A tyrosine sits in a loop of our target, just past a run of charged and polar residues, with helices making up the rest of the site. The protein is phage tail assembly chaperone G from Clostridium cadaveris, possibly just one domain of it, and our binder is an antibody Fv.

Here is the target: MKITINNKEYKSVKMTRKYYKIYMEAFKQLENKEMYEDDDLDLMIKILVKLYDNNFTEDDINNELSVYEIVYNFMMLQENELLELNKKIEKAQKAFQKSKQ

And here is the starting binder: VH: EVQLQQSGAELVKPGASVKLSCTASGFSLIVRFIHWVKQRPEQGLEWIGRILAYENYIKYDPKFQGKATITADTSSNAAYLQLSSLTSEDTAVYFCARGQFNYFYWGQGTLVTVSS VL: DIVLTQSPASLAVSLGQRATISCRASESLPPLLSEYFHWYQQKPGQPPKLLIYRASTLHSGIPTRFSGSGSRTDFTLTINPVEADDVATYYCQQSLLGSVAFGGGTKLEIK

Modelled complex:
Amino acid sequence: MKITINNKEYKSVKMTRKYYKIYMEAFKQLENKEMYEDDDLDLMIKILVKLYDNNFTEDDINNELSVYEIVYNFMMLQENELLELNKKIEKAQKAFQKSKQ
Amino acid sequence: EVQLQQSGAELVKPGASVKLSCTASGFSLIVRFIHWVKQRPEQGLEWIGRILAYENYIKYDPKFQGKATITADTSSNAAYLQLSSLTSEDTAVYFCARGQFNYFYWGQGTLVTVSS
Amino acid sequence: DIVLTQSPASLAVSLGQRATISCRASESLPPLLSEYFHWYQQKPGQPPKLLIYRASTLHSGIPTRFSGSGSRTDFTLTINPVEADDVATYYCQQSLLGSVAFGGGTKLEIK
């Protein structure tokens, strides 16, 4: 997963079980919210900084990203990981079918 | 209060197209996934696809490629499902739902009847 | 793609007895599938209603006589005791792997 801040591109950490747990604990607090409040955005920002290995700060996000950009990048951390897993499963399934021919 | 309000029932002829709407209140659909689900009479639930209006991020089930077109209008906080080249197989209730990779919060559904 | 096979397709249960509904995923899945596995109740003319999410977590306002269990490929919804208000069709859902799948449904009736 990639994010651009101040015309610099950053790559998210590998979504290990440690980082997945951190993300999901935050996501579970947010998933049923009708509207995101300042404290919810603060939580998303903290998770983004962690999952990008502290290569930028909370102030960088607060000053450079819109509210919609913050929410989008937070949500896409999970979606991108699921998409990559799905691609690996599809590739393995195709290889298995080919080996049986 | 989170609500998904769907447009009213449609009676349409074979070969026509129809566009269904799903308007969100109590949240912004711009950064929430909206899904569409088909349910034929006395049948199960079929996932059609989903949209995230921010960045126009859309995915379809392969069965609905070419049949369904999902769009969103951020200014009206609404998502749309367009169905083309209607046949009797398209007679169903169509649900929109909000879901963030987990469970769905459902709209009330829109009945589409394809009849000559 | 992951197919969910629900069984039985229909079930008749006396009031006060236990109903058990099974849902099996077509493939051995990642260890976290339970995070993306849910149960819904649907009554005629209504949208589906969430009962249980993440395989075993009871949704707010759902009676404790509903419970969910399971792991890997085999998941179970239990209704104990069955009440008249439980006449409905029940669906399992998997939301993992970039696609959403539903089970075929189980119609519960009172005998």

Nothing here is measured; every structure and every effect is predicted. Binder residues are labelled heavy or light and numbered sequentially along each chain, and unlabelled residues belong to the target. Each variant is built on the best design so far and compared with it.

## Variant 1

In this binder, heavy G26→S + heavy R32→L + light Y36→N is predicted to reduce binding. Neither the starting design nor this variant can be placed reliably on the target, so we have no contacts to explain why. We keep the starting design.

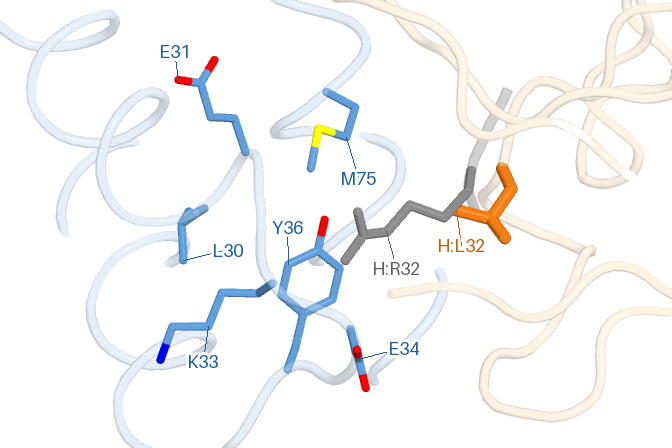
Heavy R32→L near target E31, K33, E34 and Y36, with the old side chain gray, the new one orange and the target blue. Here and below, any dashes link polar atoms that lie close in one sampled model; a bond that most other predictions lack is treated as absent in the text.

## Variant 2

Carrying heavy S28→D + heavy Y57→N + light L32→A, the binder improves in predicted binding. Now a credible pose appears. In the first heavy loop, heavy D28 rests against Y68 and hydrogen bonds to it, a natural pairing of carboxylate and tyrosine. Heavy N57 only grazes Y72 and M76, and light A32 makes no lasting contact. We can't divide the credit, and all three changes go forward.

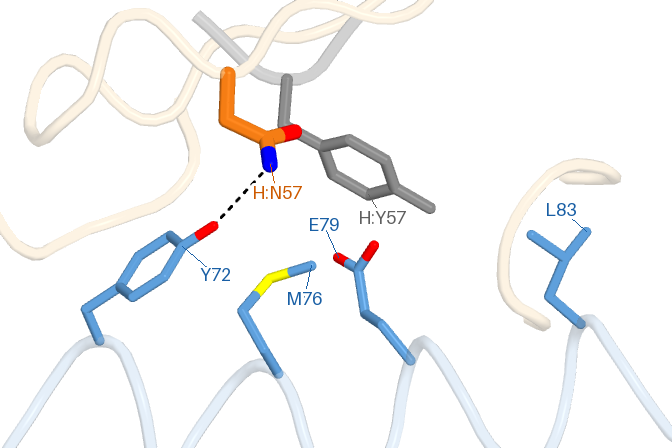
Heavy Y57→N beside target Y72 and M76.

## Variant 3

Introduced into this binder, heavy L52→V + light L97→G is a computed improvement for binding. At heavy 52, the smaller valine still lies against Y72. In the third light loop, the leucine that leaned on E79 and L82 gives way to a glycine that merely brushes that helix. Lost contact doesn't explain a gain, though the loop may now have more room to settle. We keep both changes.

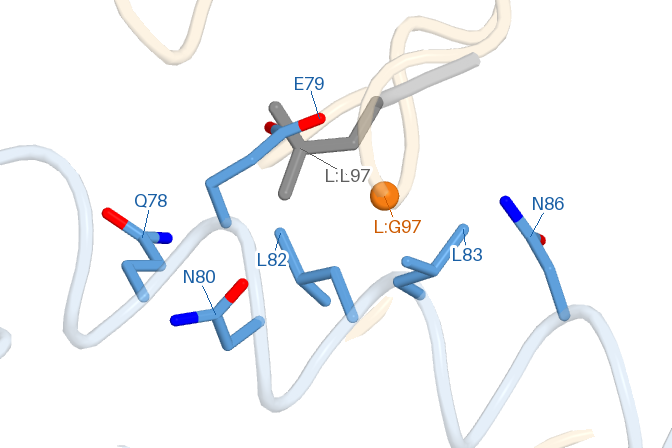
Light L97→G facing target E79, L82, L83 and N86.

## Variant 4

For heavy Y54→F + light A32→L + light G98→Y, we compute tighter binding. Heavy F54 covers Y68, E69 and Y72 just as the tyrosine did, and light 32 touches Y20 before and after. Light 98 trades a backbone hydrogen bond with E79 for a ring that lies across E79, L82 and L83 and bonds to the backbone of L82. Covering those leucines is a plausible source of the gain, although heavy Q100 also picks up M75. This becomes the best design so far.

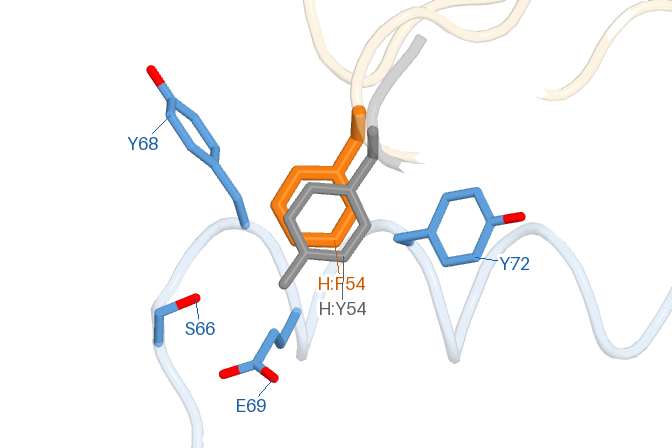
Heavy Y54→F against target Y68, E69 and Y72.

## Variant 5

Bearing heavy D28→W + light E35→L, the binder is expected to bind far less strongly. The tryptophan spreads over M35, Y36, V67 and Y68, but gives up the hydrogen bond to Y68. Light 35 loses its salt bridge with K28 and its contact with M24, and heavy R50 loses its salt bridge with E79. Added greasy surface apparently cannot pay for these polar pairings, so we drop both changes.

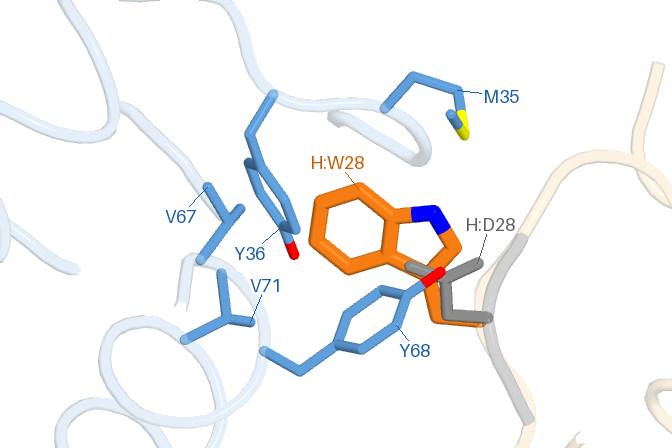
Heavy D28→W among target M35, Y36, V67 and Y68, with the old binder laid onto the new pose.

## Variant 6

Heavy R32→Q + light Y98→G likely disfavors complex formation. Heavy R32 reaches into the target's loop, bonding to the backbone of K33 and E34 and to Y36. The shorter, neutral glutamine hardly reaches Y36. Meanwhile, glycine at light 98 uncovers the leucine patch. A new salt bridge from heavy K59 to E79 seems too little compensation, and neither change stays.

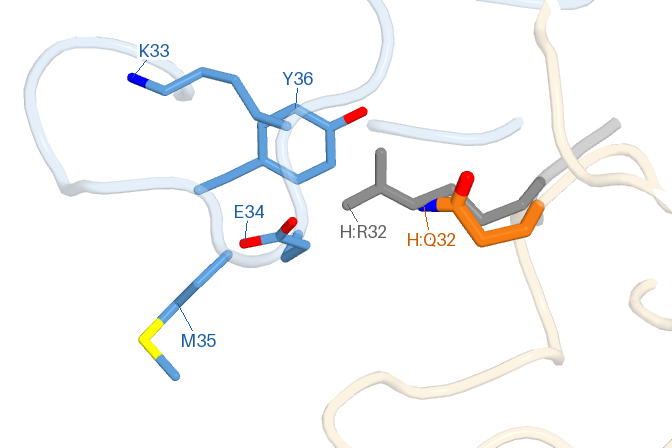
Heavy R32→Q beside target K33, E34 and Y36.

## Variant 7

In this binder, heavy F54→L + light Y36→P sharply reduces predicted binding. There is no longer a trustworthy pose. We have removed one ring from Y68, E69 and Y72, and another that hydrogen bonded to Y20 and Q78 while resting on L82. Proline may also distort the first light loop. Either change could be responsible, and we discard both.

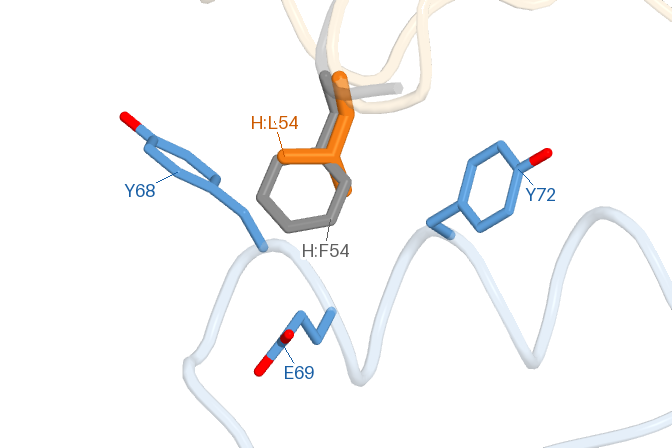
Heavy F54→L with target Y68, E69 and Y72.

## Variant 8

Carrying heavy R32→K + light R54→Q, the binder is modelled as improved in binding. Lysine keeps a positive charge in the target's loop, bonding to Y36 and to the backbone of E31 and K33. Glutamine at light 54 gives up a salt bridge with E31, but also removes a positive charge from beside K28, which may help. Heavy Q100 moves from M75 to F27 and E31, and heavy F27 meets E34. Both changes go forward.

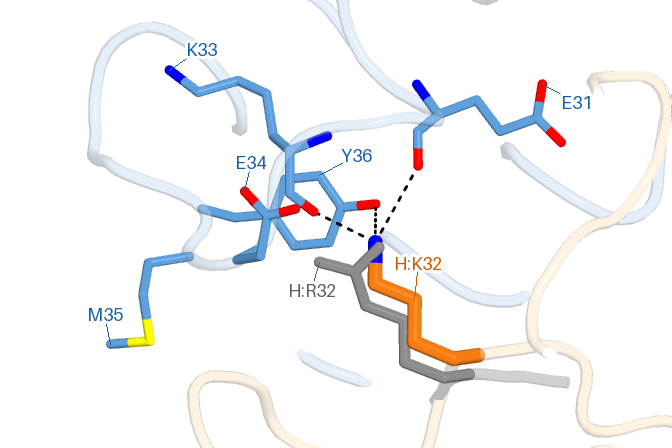
Heavy R32→K with target E31, K33, E34 and Y36.

## Variant 9

Introduced together, heavy N57→S + heavy R98→Y + heavy F101→Y is a large predicted setback for binding. The model cannot settle on a pose. Heavy N57 had a hydrogen bond to Y72, and heavy R98 a salt bridge with E34. Heavy F101 nestled among M24, F27, Q78, E79 and L82, where an extra hydroxyl might not fit. We can't separate these suspects, and we keep none.

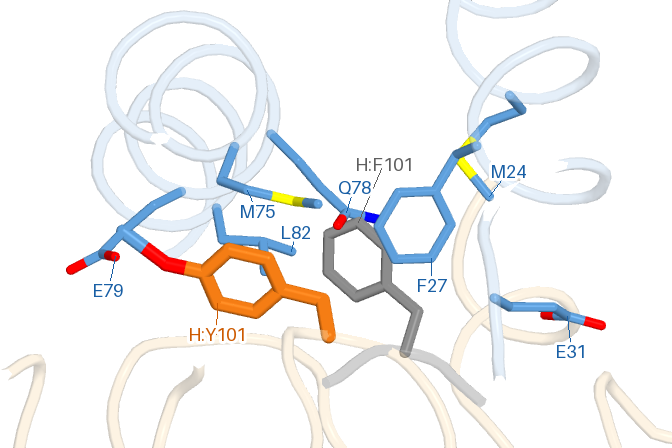
Heavy F101→Y among target M24, F27, Q78, E79 and L82.

## Variant 10

For heavy K32→R + light Y98→G, the computed result is much weaker binding. The arginine bonds to the backbone of K33 and E34, while light G98 swaps the tyrosine's broad contact for a backbone bond to E79. The binder shifts, and heavy Q100 lets go of F27 and E31. This glycine has now featured in two setbacks, which suggests the side chain matters there. We stay with variant 8.

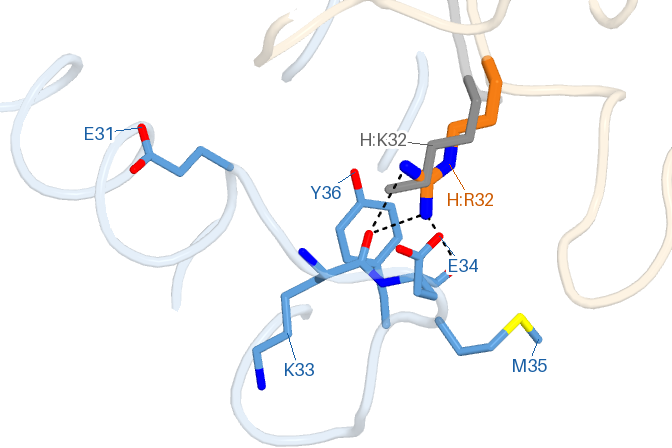
Heavy K32→R next to target K33, E34 and Y36.

## Variant 11

Bearing heavy I30→T + heavy E55→G + heavy Y103→F, the binder is predicted to bind less strongly. Threonine still touches Y68, but glycine leaves Y72, and heavy 103 loses its faint contact with N32. The pose moves, and heavy K32 loses its backbone bonds to E31 and K33. Thinner cover on the target's tyrosines may be the cost. We set this variant aside.

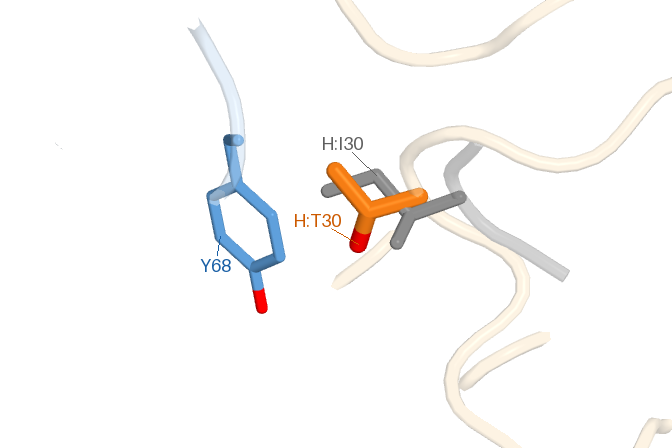
Heavy I30→T against target Y68.

## Variant 12

Heavy F27→E + heavy N102→Y + light L32→K likely disfavors complex formation, and strongly. A ring lying on E34 becomes a like-charged glutamate that scarcely touches it. Heavy 102 exchanges a backbone hydrogen bond with E31 for packing against E31 and N32, and light 32 leaves Y20. Heavy R98 also loses its salt bridge with E34. The hold on the target's loop appears to loosen, and we keep none of this.

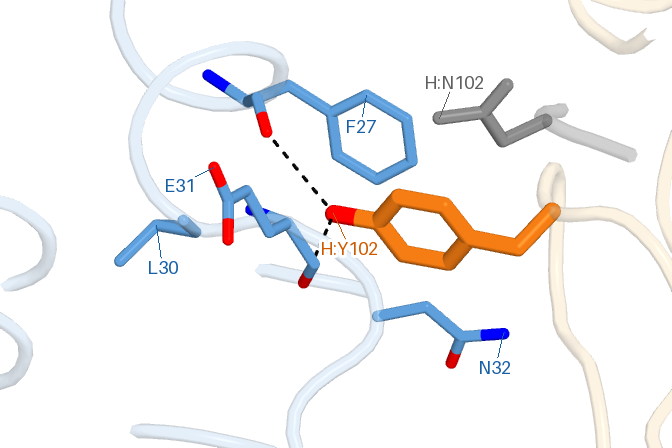
Heavy N102→Y beside target E31 and N32.

## Variant 13

In this binder, light P31→V + light Q54→R lowers predicted binding. Light 31 has no stable contact either way, though proline may shape its loop. The arginine regains the salt bridge with E31, along with its awkward closeness to K28. Heavy K32 and heavy Q100 both lose bonds to E31, so the new pairing may come at their expense. Variant 8 stands.

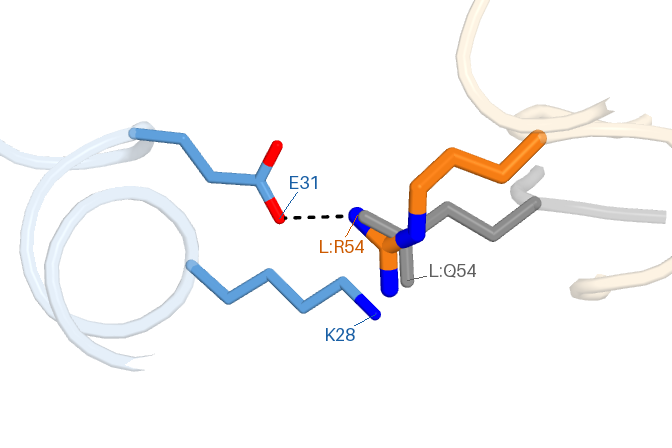
Light Q54→R with target K28 and E31.

## Variant 14

Carrying heavy N102→G + light G97→Y, the binder is badly impaired in modelled binding. Heavy 102 loses its bond to E31, and a glycine could make the third heavy loop floppier. Light Y97 now presses on E79, putting bulk back where we earlier removed a leucine. Elsewhere, heavy F27 leaves E34 and heavy Q100 leaves F27. We drop both changes.

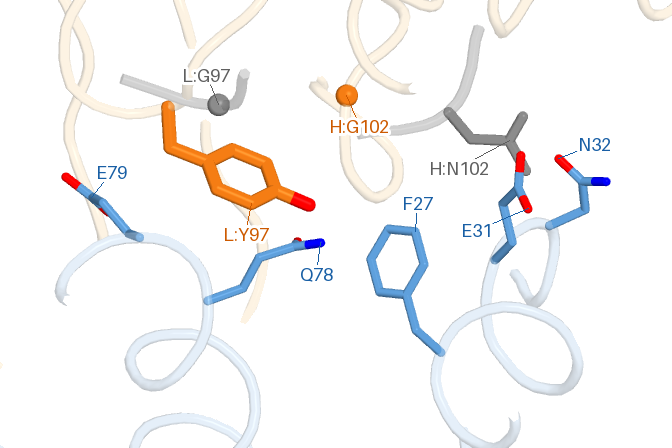
Light G97→Y and heavy N102→G with target E31, N32, Q78 and E79.

## Variant 15

Introduced into this binder, heavy N102→A + light L29→F + light Y98→W is an expected setback for binding. Alanine touches E31 without the hydrogen bond. Tryptophan covers the same residues as the tyrosine, but lacks its bond to the backbone of L82. Light F29 adds contact with N86 and I89, which apparently does not make up the difference. Nothing carries forward.

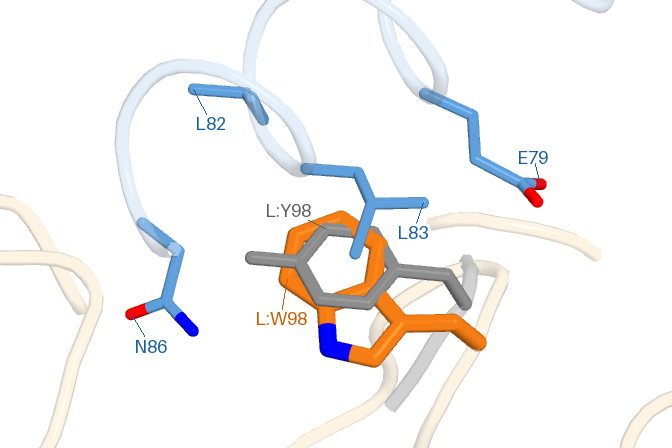
Light Y98→W over target E79, L82 and L83.

## Variant 16

For heavy I30→K + heavy G99→Y + heavy Y103→L, we compute far weaker binding. Lysine still lies on Y68, heavy Y99 just grazes Q78 where glycine grazed E31, and heavy L103 loses touch with N32. The binder repositions, and the salt bridge from heavy R98 to E34 breaks. Perhaps the third heavy loop needs that glycine to keep its shape. We remain with variant 8.

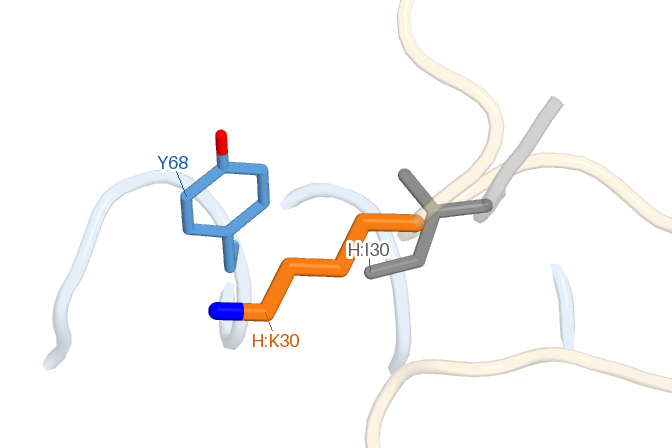
Heavy I30→K against target Y68.

## Variant 17

Bearing heavy K32→R + heavy Y103→F + light Q54→R, the binder is predicted to bind more strongly. Heavy R32 again grips Y36 and the backbone of K33 and E34, and heavy R98 trades its salt bridge for bonds to that same backbone. Light R54 pairs with E31, still close to K28.

Notice that each change appeared earlier in a losing combination, so context matters. This is also simply variant 4 plus heavy Y103→F, which points to that change as helpful here. Since heavy F103 has no steady target contact, its effect is presumably indirect. We keep all three.

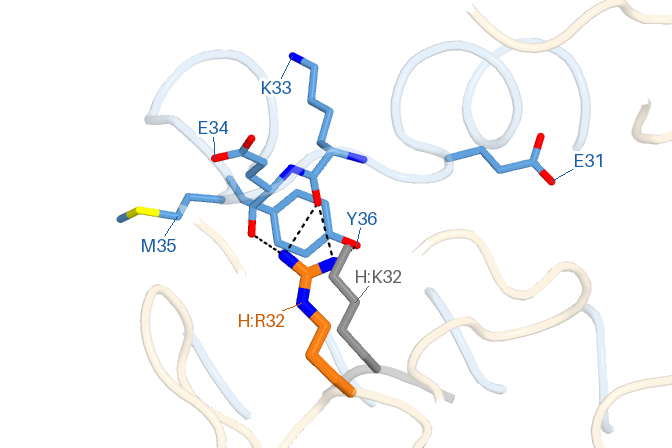
Heavy K32→R with target E31, K33, E34 and Y36.

## Variant 18

Heavy Y105→M + light Y36→R + light Y98→Q likely leaves complex formation about unaffected. Methionine trades a bond to the backbone of N32 for contact with E34. Light R36 preserves the hydrogen bonds to Y20 and Q78 and the contact with L82. Light Q98 leaves the leucines, but bonds to E79 and touches N86. These look like even exchanges, though gains could be masking losses. We don't adopt them.

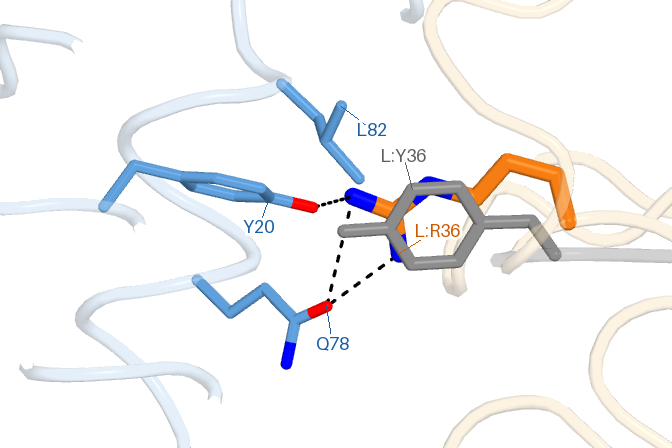
Light Y36→R with target Y20, Q78 and L82, with the old binder laid onto the new pose.

## What the target wants

Variant 17 is the best design overall, with a confidently modelled interface and far better predicted binding than the start. Its net changes are heavy S28→D + heavy L52→V + heavy Y54→F + heavy Y57→N + heavy Y103→F + light L97→G + light G98→Y.

Here is its sequence: VH: EVQLQQSGAELVKPGASVKLSCTASGFDLIVRFIHWVKQRPEQGLEWIGRIVAFENNIKYDPKFQGKATITADTSSNAAYLQLSSLTSEDTAVYFCARGQFNFFYWGQGTLVTVSS VL: DIVLTQSPASLAVSLGQRATISCRASESLPPLLSEYFHWYQQKPGQPPKLLIYRASTLHSGIPTRFSGSGSRTDFTLTINPVEADDVATYYCQQSLGYSVAFGGGTKLEIK

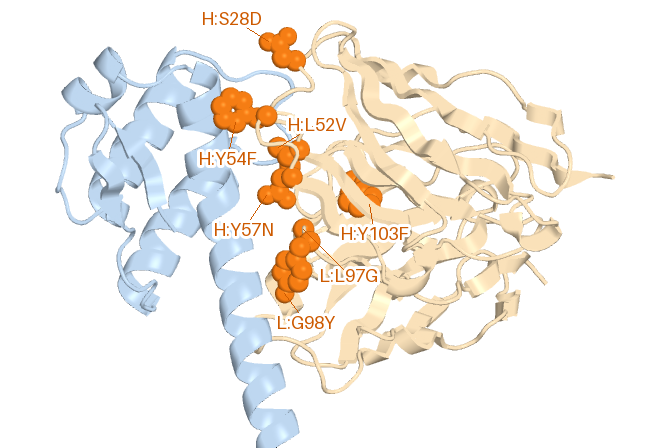
The final complex, with the target pale blue, the binder pale orange and side chains that differ from the start as orange spheres.

Most of these changes came in groups, so the lessons are inferences. For the target's loop from E31 to Y36, the predictions favor long, positive hydrogen bond donors: arginine or lysine at heavy 32 and arginine at heavy 98, supported by asparagine at heavy 102. For Y68 and Y72, they favor a ring at heavy 54 and nonpolar contact from heavy I30 and heavy V52, edged by hydrogen bonds from heavy D28 and heavy N57.

Around F27, Q78 and L82, the favored design seats heavy F101, with a donor at light 36, tyrosine or arginine, reaching Y20 and Q78. Light 98 suits a side chain that can both pack and hydrogen bond, such as tyrosine or perhaps glutamine. Light E35 and heavy R50 supply opposite charges for K28 and E79.

The predictions lean against bulk at light 97 or heavy 99, glycine at light 98, proline at light 36, and an acid facing E34. Above all, they caution against giving up hydrogen bonds and salt bridges just to gain contact area.